The target is a YbaB/EbfC family nucleoid-associated protein from Amycolatopsis magusensis. Its site, a largely helical surface of hydrophobic side chains edged by charged ones, is bound in the model by a nanobody (VHH).

Target sequence: MPDEHRIARTYTELGRAMRSIRISEADPSGAVRITVDAQGKLIDVVTTGLLARLPPEHVGEVVLDCVRRAQARIPGEVSALAKRIMGGDDAEHIATTLRGWFPDAPG

Starting nanobody: QVQLVESGGGLVQVGGSLRLSCVVSGSFFDFYVMGWYRQAPGKRREMVADIFGDDFTFYAGSVKGRFTISRDNAKKTSYLQMNNVKPEDTGVYYCRLSSPRSYWGQGTQVTVSS

In silico complex, binder last:
Amino acid sequence: MPDEHRIARTYTELGRAMRSIRISEADPSGAVRITVDAQGKLIDVVTTGLLARLPPEHVGEVVLDCVRRAQARIPGEVSALAKRIMGGDDAEHIATTLRGWFPDAPG
Amino acid sequence: QVQLVESGGGLVQVGGSLRLSCVVSGSFFDFYVMGWYRQAPGKRREMVADIFGDDFTFYAGSVKGRFTISRDNAKKTSYLQMNNVKPEDTGVYYCRLSSPRSYWGQGTQVTVSS
């Protein structure tokens, strides 16, 4: 039953699902929340009034920590989508490949 | 068994363009990730680009904006369009297919001359 048409739809679904991924992380104090896409691009930054309590020279570190934590979740989020679309064995090799692009992601 | 055949390598002047192709033959697999790696003289093989599904792509920082990976799933082919090439792009380019295991082509030489 597997055929080229089913596989082509699977590739299209995977691409669409990955484009829709949004992963958000916030710093522990609630001063900053960031959102990345599945390529790890920073697409949103939201701040609160609590940002004023941070030394200005530390703001960059806070944002980078949020970005790193969000990026580390990408292989797992993609794996969950891939399992829904194509099944467990294929999902695992996709996650493994993504960890090469996001080396800080947990295994 | 599965074979990956690269083509399109050669000599290209700095600032020029080259298009690499990789055709998968042998047997049919569900191929969800296709990619390109390269190895420069004296260096380890490095990731250049991967494409997930039809068009979801990743690029090494050194090639972003200059290289484009694409694929034609009906032809089981991936392409690497290399624009505005630099001397640092010189190396052997390998096609990779990620299925439950990795398959590699034999490589195609790209040499960027001034």
């Amino acid at each position: 039953m597997p055929d080229e048409h089913r596989i082509a739809r699977t590739y299209t679904e995977l691409g669409r699902a990955m484009r829709s991924i949004r992963i958000s992380e916030a710093d522990p104090s609630g001063a900053v929340r960031i959102t990345v896409d599945a390529q790890g691009k920073l697409i949103d930054v939201v701040t609160t009034g609590l940002l004023a309590r941070l030394p200005p020279e530390h703001v960059g570190e806070v944002v980078l920590d949020c970005v790193r934590r969000a990026q580390a979740r990408i292989p797992g989020e993609v794996s969950a989508l891939a399992k829904r679309i194509m099944g467990g064995d294929d999902a695992e090799h996709i996650a493994t490949t993504l960890r090469g692009w996001f080396p800080d992601a947990p295994g | 068994q599965v074979q990956l055949v690269e083509s399109g390598g050669g000599l290209v002047q700095v600032g020029g363009s080259l298009r690499l192709s990789c055709v998968v033959s042998g047997s049919f697999f569900d191929f969800y990730v296709m990619g390109w790696y390269r190895q420069a003289p004296g260096k380890r093989r490095e990731m250049v680009a991967d494409i997930f599904g039809d068009d979801f792509t990743f690029y090494a920082g050194s090639v972003k904006g200059r290289f484009t990976i694409s694929r034609d799933n009906a032809k089981k082919t991936s392409y690497l369009q290399m624009n505005n090439v630099k001397p640092e792009d010189t190396g052997v380019y390998y096609c990779r297919l990620s299925s439950p295991r990795s398959y590699w082509g034999q490589g195609t030489q790209v040499t960027v001359s001034s």

Numbering is sequential along each chain, rather than by an antibody scheme. All structures are computed, and each change in binding reflects how a prediction model scores the mutant's interface, not a measurement. Each mutant is built on and compared with the incumbent, the best design so far, and every swap is in the nanobody.

## Mutant 1

G53->P, F58->Y, R96->K and P100->R together score far below the starting design. The nanobody shifts: in CDR2, P53 presses on target Y11 and Y58 loses target L98, while in CDR3, R100 reaches target E4 and I7 and K96 finds no stable partner. Nanobody F31 loses its backbone hydrogen bond to target Y11. Rigid proline may distort CDR2, but no swap is isolated.

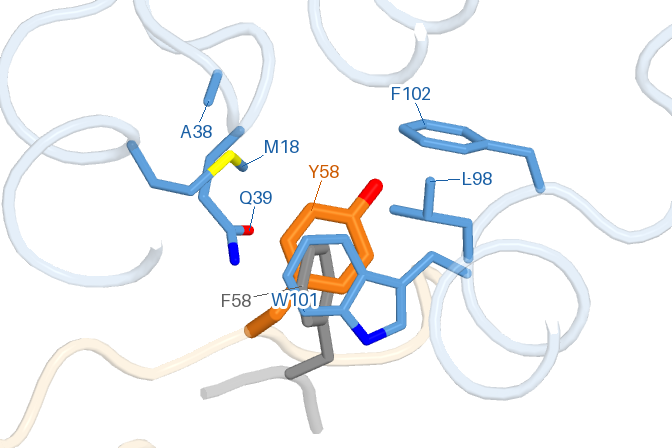
F58->Y beside target M18, A38, Q39, L98, W101 and F102, with the old side chain gray, the new one orange and the target blue. Each close-up shows one of several predicted models, with close polar atoms joined by dashes; a bond that most other predictions lack is treated as absent in the text.

## Mutant 2

F58->L, R96->P and S99->A are predicted to destabilize the complex severely. The model cannot place this mutant reliably. Leucine removes the ring lying against target Q39, L98, W101 and F102. The other two positions only graze the target, although proline could disturb the base of CDR3.

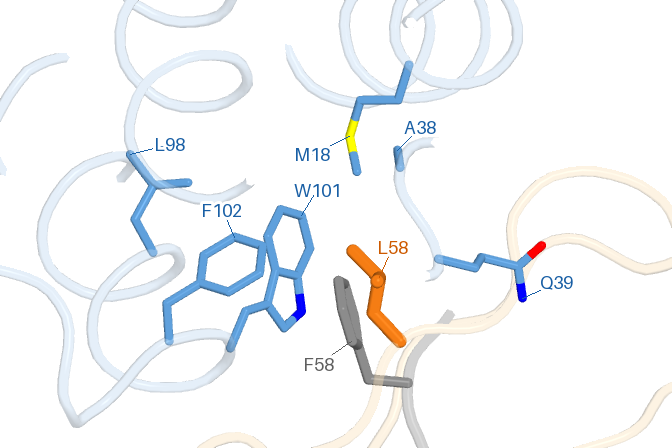
F58->L near target Q39, L98, W101 and F102.

## Mutant 3

With F58->V, Y59->F and S99->Q, predicted binding is greatly reduced, and again no dependable pose emerges. Nanobody Y59 and S99 have only marginal contacts to lose, so suspicion falls on valine, which is probably too short to cover target W101 and F102.

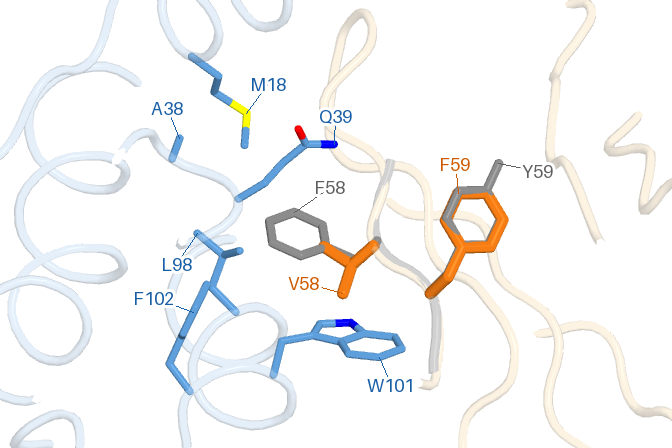
F58->V and Y59->F overlaid on the incumbent's pose, near target Q39, L98, W101 and F102.

## Mutant 4

The F52->I, F58->G mutant is far inferior by the score. G58 keeps only a trace of contact with target W101. The pose moves, and I52 trades target T97 for W101 while retaining M18, I94 and L98. Neighboring nanobody residues appear unable to make up for the missing ring at 58.

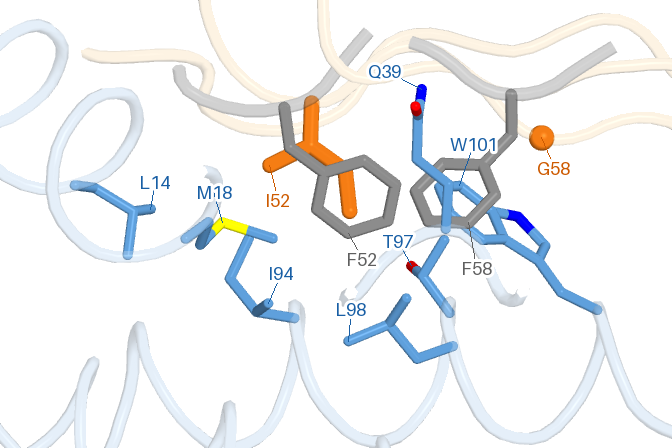
F52->I and F58->G near target M18, Q39, I94, T97, L98 and W101.

## Mutant 5

D30->L, F58->Y and Y59->D score above the starting design, and this mutant becomes the incumbent. In CDR1, L30 still rests on target I7 but removes a negative charge near target D90, plausibly easing repulsion. Y58 keeps the phenylalanine's contacts, adds target M18 and A38, and hydrogen-bonds to the A38 backbone. Position 59 remains peripheral. Tyrosine 58 also appears in mutant 1, so its presence does not ensure a gain.

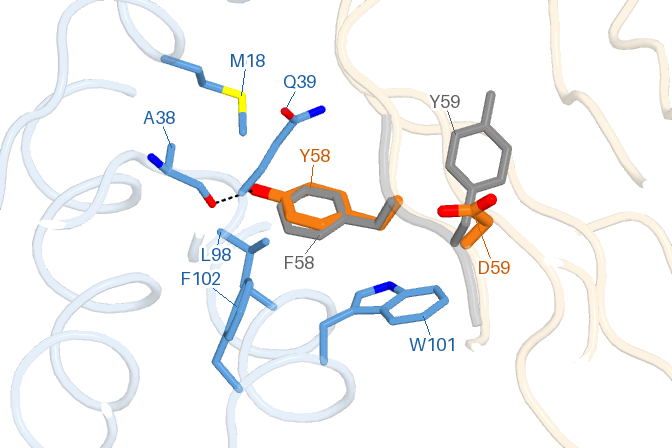
F58->Y and Y59->D near target M18, A38, Q39, L98, W101 and F102.

## Mutant 6

F52->R with R101->H is predicted to diminish binding sharply, leaving no credible pose. Nanobody R101 only brushes target H93, whereas F52 sits against target M18, I94, T97 and L98. Burying a charge in this mostly nonpolar patch is the likelier cost.

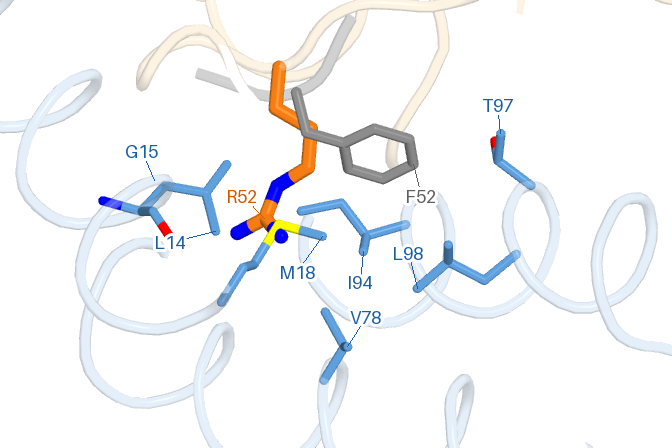
F52->R overlaid on the incumbent's pose, near target M18, I94, T97 and L98.

## Mutant 7

The combination F31->S, G53->S and Y58->E scores far below the incumbent. Its placement is uncertain. Glutamate would put a charge where the ring meets target L98, W101 and F102. The serines alter CDR1 and CDR2 beside target Y11 and may also contribute.

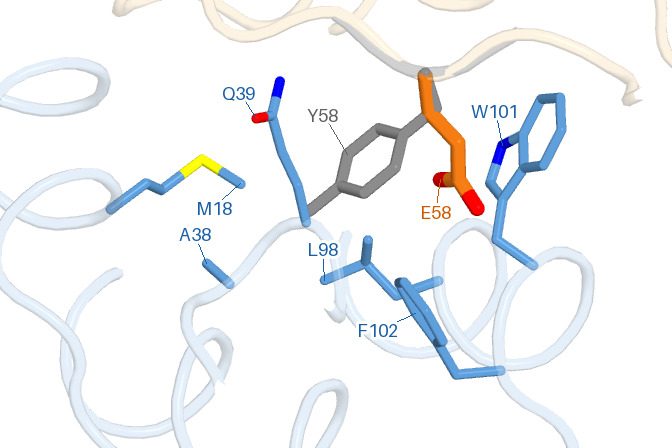
Y58->E overlaid on the incumbent's pose, near target A38, Q39, L98, W101 and F102.

## Mutant 8

Predicted binding is much reduced by Y58->W and P100->H, and the model settles on no trustworthy arrangement. Tryptophan is aromatic but may be too bulky for the space between target Q39 and W101. Replacing nanobody P100, whose backbone hydrogen-bonds to target H93, could also reshape CDR3.

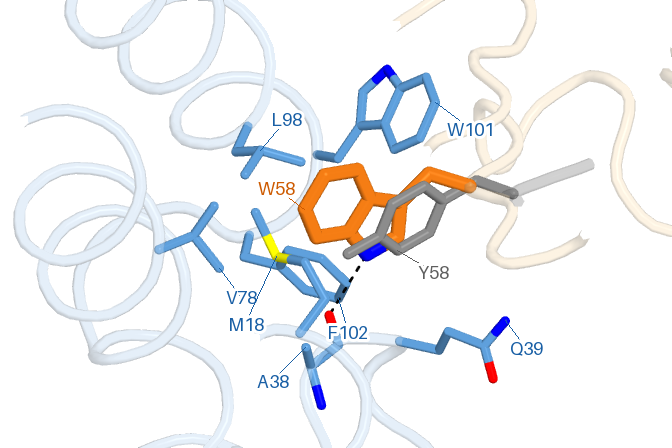
Y58->W near target A38, Q39, L98, W101 and F102.

## Mutant 9

L30->S and Y58->G give a mutant far inferior by the score, with no reliable pose. Serine offers target I7 little nonpolar surface, and glycine removes both the ring and its hydrogen bond to target A38. As in mutant 4, an emptied position 58 is a likely cause.

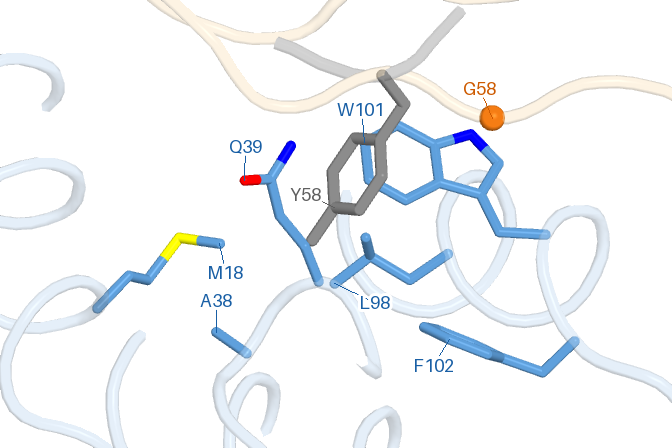
Y58->G near target A38, Q39, L98, W101 and F102.

## Mutant 10

F28->I, D50->Y and D54->Y are predicted to destabilize the complex. I28 loses touch with target I7. Y50 lies against target T97, giving up the aspartate's hydrogen bond and packing with target W101. Y54 spreads over target A8, Y11 and T12 but forfeits the hydrogen bond to T12. Nanobody F52 also slips off target T97 and L98, so the larger rings may cost more than they add.

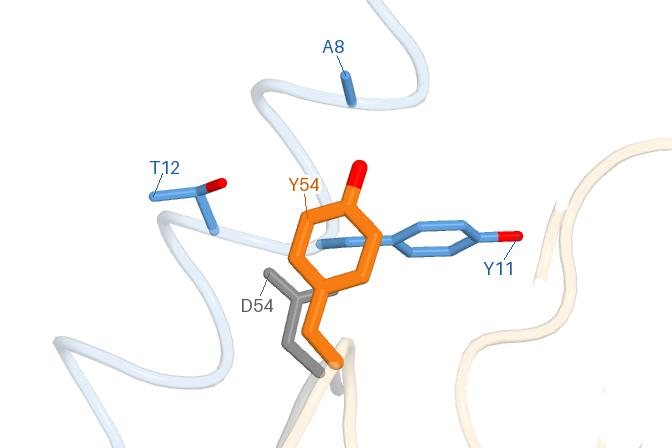
D54->Y near target A8, Y11 and T12.

## Mutant 11

D55->S together with S99->Y scores far below the incumbent. S55 cannot keep the salt bridge to target R19. Y99 packs against target M86 and D90 and hydrogen-bonds to D90, whose backbone the serine had bonded. Despite these contacts and others gained in CDR1, the result suggests that the charge pair matters, though the tyrosine may share responsibility.

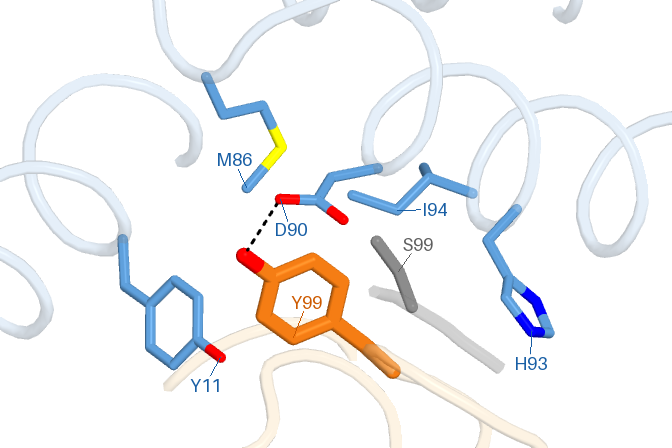
S99->Y near target M86, D90, H93 and I94.

## Mutant 12

Y32->L and D54->H are predicted to boost binding, and both are carried forward. L32 gives up target T10 and L14, keeps Y11, M86 and D90, and gains I94. The backbones of nanobody L30 and L32 now hydrogen-bond to target Y11 in place of F31. H54 packs against target A8, Y11 and T12, hydrogen-bonding to T12 and the A8 backbone. Histidine thus covers the same residues as the tyrosine of mutant 10 while keeping a polar anchor, which may account for part of the gain.

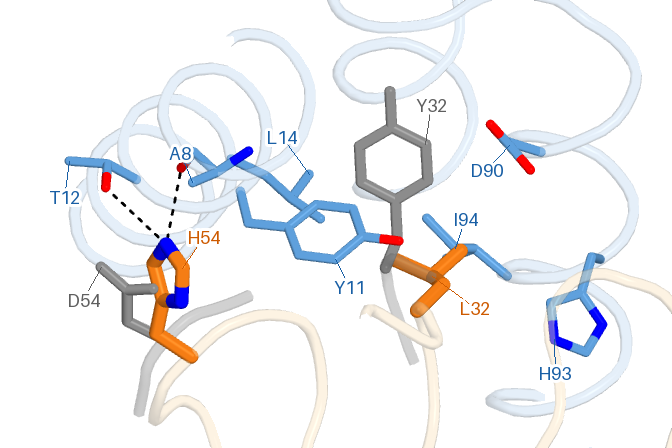
Y32->L and D54->H near target A8, Y11, T12, L14, D90 and I94.

## Mutant 13

For F56->Y with D59->S, predicted binding is greatly reduced. Y56 meets the same target residues as phenylalanine (M18, R19, A38 and Q39), and position 59 still only grazes target W101. Nanobody H54 loses its bond to the target A8 backbone, and Y58 loses target M18. These small changes do not explain so large a drop.

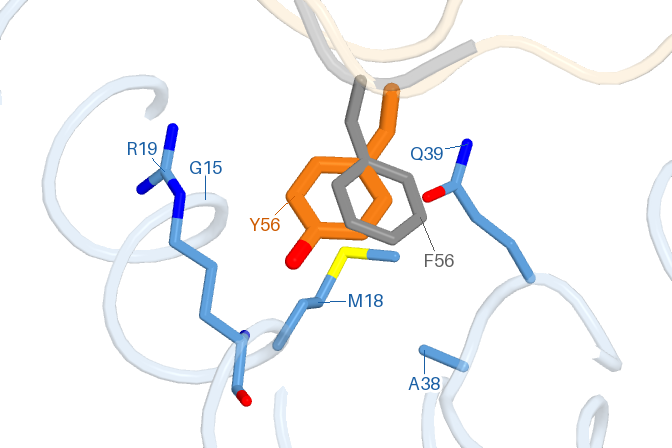
F56->Y near target M18, R19, A38 and Q39.

## Mutant 14

L30->R and F52->L leave predicted binding essentially unchanged, and the incumbent stays. R30 exchanges its contacts with target I7 and Y11 for a salt bridge to target D90. L52 keeps target I94 and reaches M18 but loses T97 and L98. The swaps may each be neutral or may offset one another.

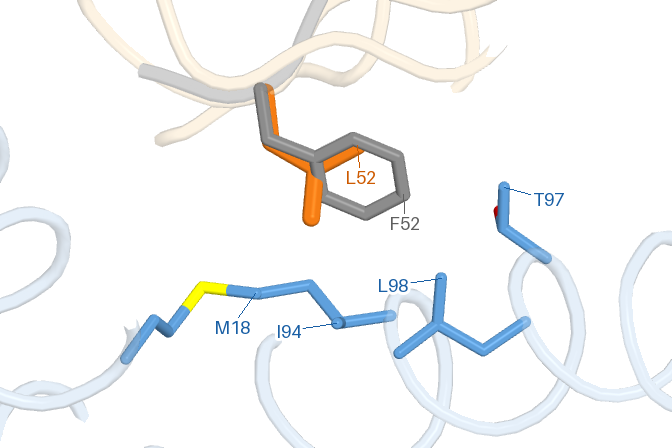
F52->L near target M18, I94, T97 and L98.

## Mutant 15

The mutant with V33->I, F52->V, F56->I and Y58->F is superior by the score and becomes the incumbent. In CDR1, the longer I33 packs against target H93 and T97, which valine only skims. V52 retains just target I94, so I33 may take over its role at T97. I56 trades target A38 for G15, keeping M18, R19 and Q39. F58 loses target M18 and the A38 hydrogen bond but holds Q39, L98, W101 and F102. Neither a ring at 52 or 56 nor the hydroxyl at 58 appears essential.

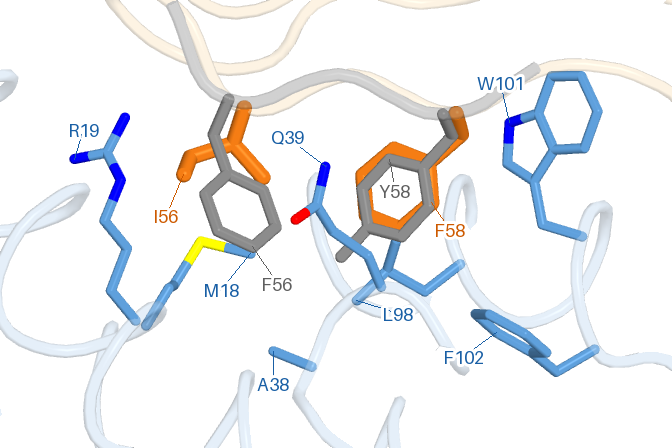
Y58->F and F56->I near target M18, R19, A38, Q39, L98, W101 and F102.

## Mutant 16

F31->L and D50->E are predicted to diminish binding. Position 31 stays marginal at target Y11, and E50 preserves the hydrogen bond and packing with target W101. However, nanobody L30 loses target E4 and its backbone bond to target Y11. A small displacement of CDR1 could be responsible, but the contacts do not show which swap causes it.

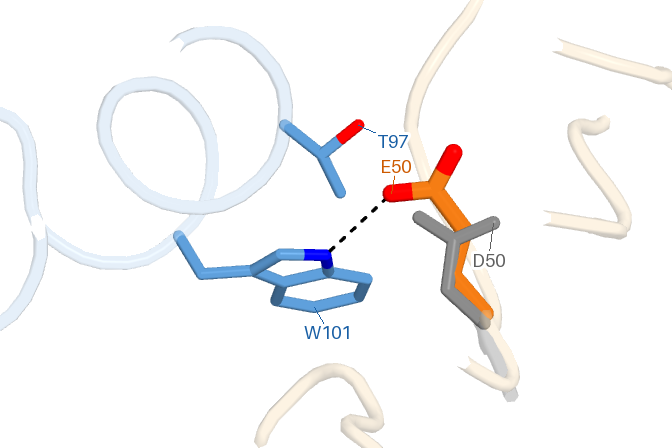
D50->E near target T97 and W101.

## Mutant 17

I33->R, D50->E, G53->L and F58->Y score far below the incumbent, and no convincing pose is found. Arginine puts a long, charged chain where isoleucine fits against target H93 and T97, and leucine may crowd target Y11. Tyrosine 58 is tolerated in earlier incumbents, making it a weaker suspect.

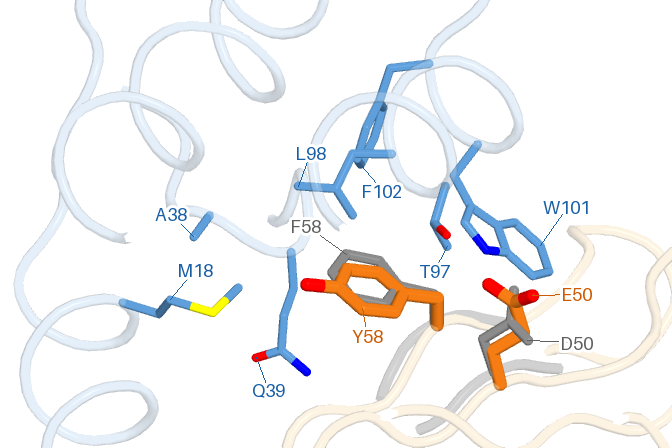
F58->Y and D50->E overlaid on the incumbent's pose, near target Q39, T97, L98, W101 and F102.

## Final design

The best design is mutant 15, which scores far above the start and has a confidently predicted interface. It carries D30->L, Y32->L, V33->I, F52->V, D54->H, F56->I and Y59->D, with position 58 back to phenylalanine.

Final nanobody: QVQLVESGGGLVQVGGSLRLSCVVSGSFFLFLIMGWYRQAPGKRREMVADIVGHDITFDAGSVKGRFTISRDNAKKTSYLQMNNVKPEDTGVYYCRLSSPRSYWGQGTQVTVSS

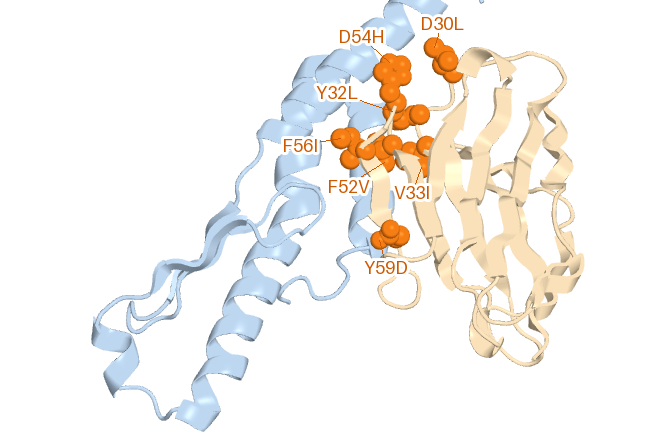
The final complex, with the target pale blue, the nanobody pale orange and side chains that differ from the start as orange spheres.

Because swaps come in groups, the preference at any single position is an inference. The predictions favor phenylalanine or tyrosine at nanobody position 58, against target Q39, L98, W101 and F102. Around it, they favor keeping nanobody D50 bonded to target W101, D55 paired with target R19, and histidine at 54 bonded to target A8 and T12. Aliphatic side chains suit the rest: leucine at 30 and 32 around target I7 and Y11, isoleucine at 33 against target H93 and T97, valine at 52 against target I94, and isoleucine at 56 against target M18.

The predictions disfavor a small, aliphatic, charged or oversized residue at 58, arginine at 33 or 52, and replacement of nanobody D50, G53 or D55. Acid at 30, close to target D90, also appears best avoided.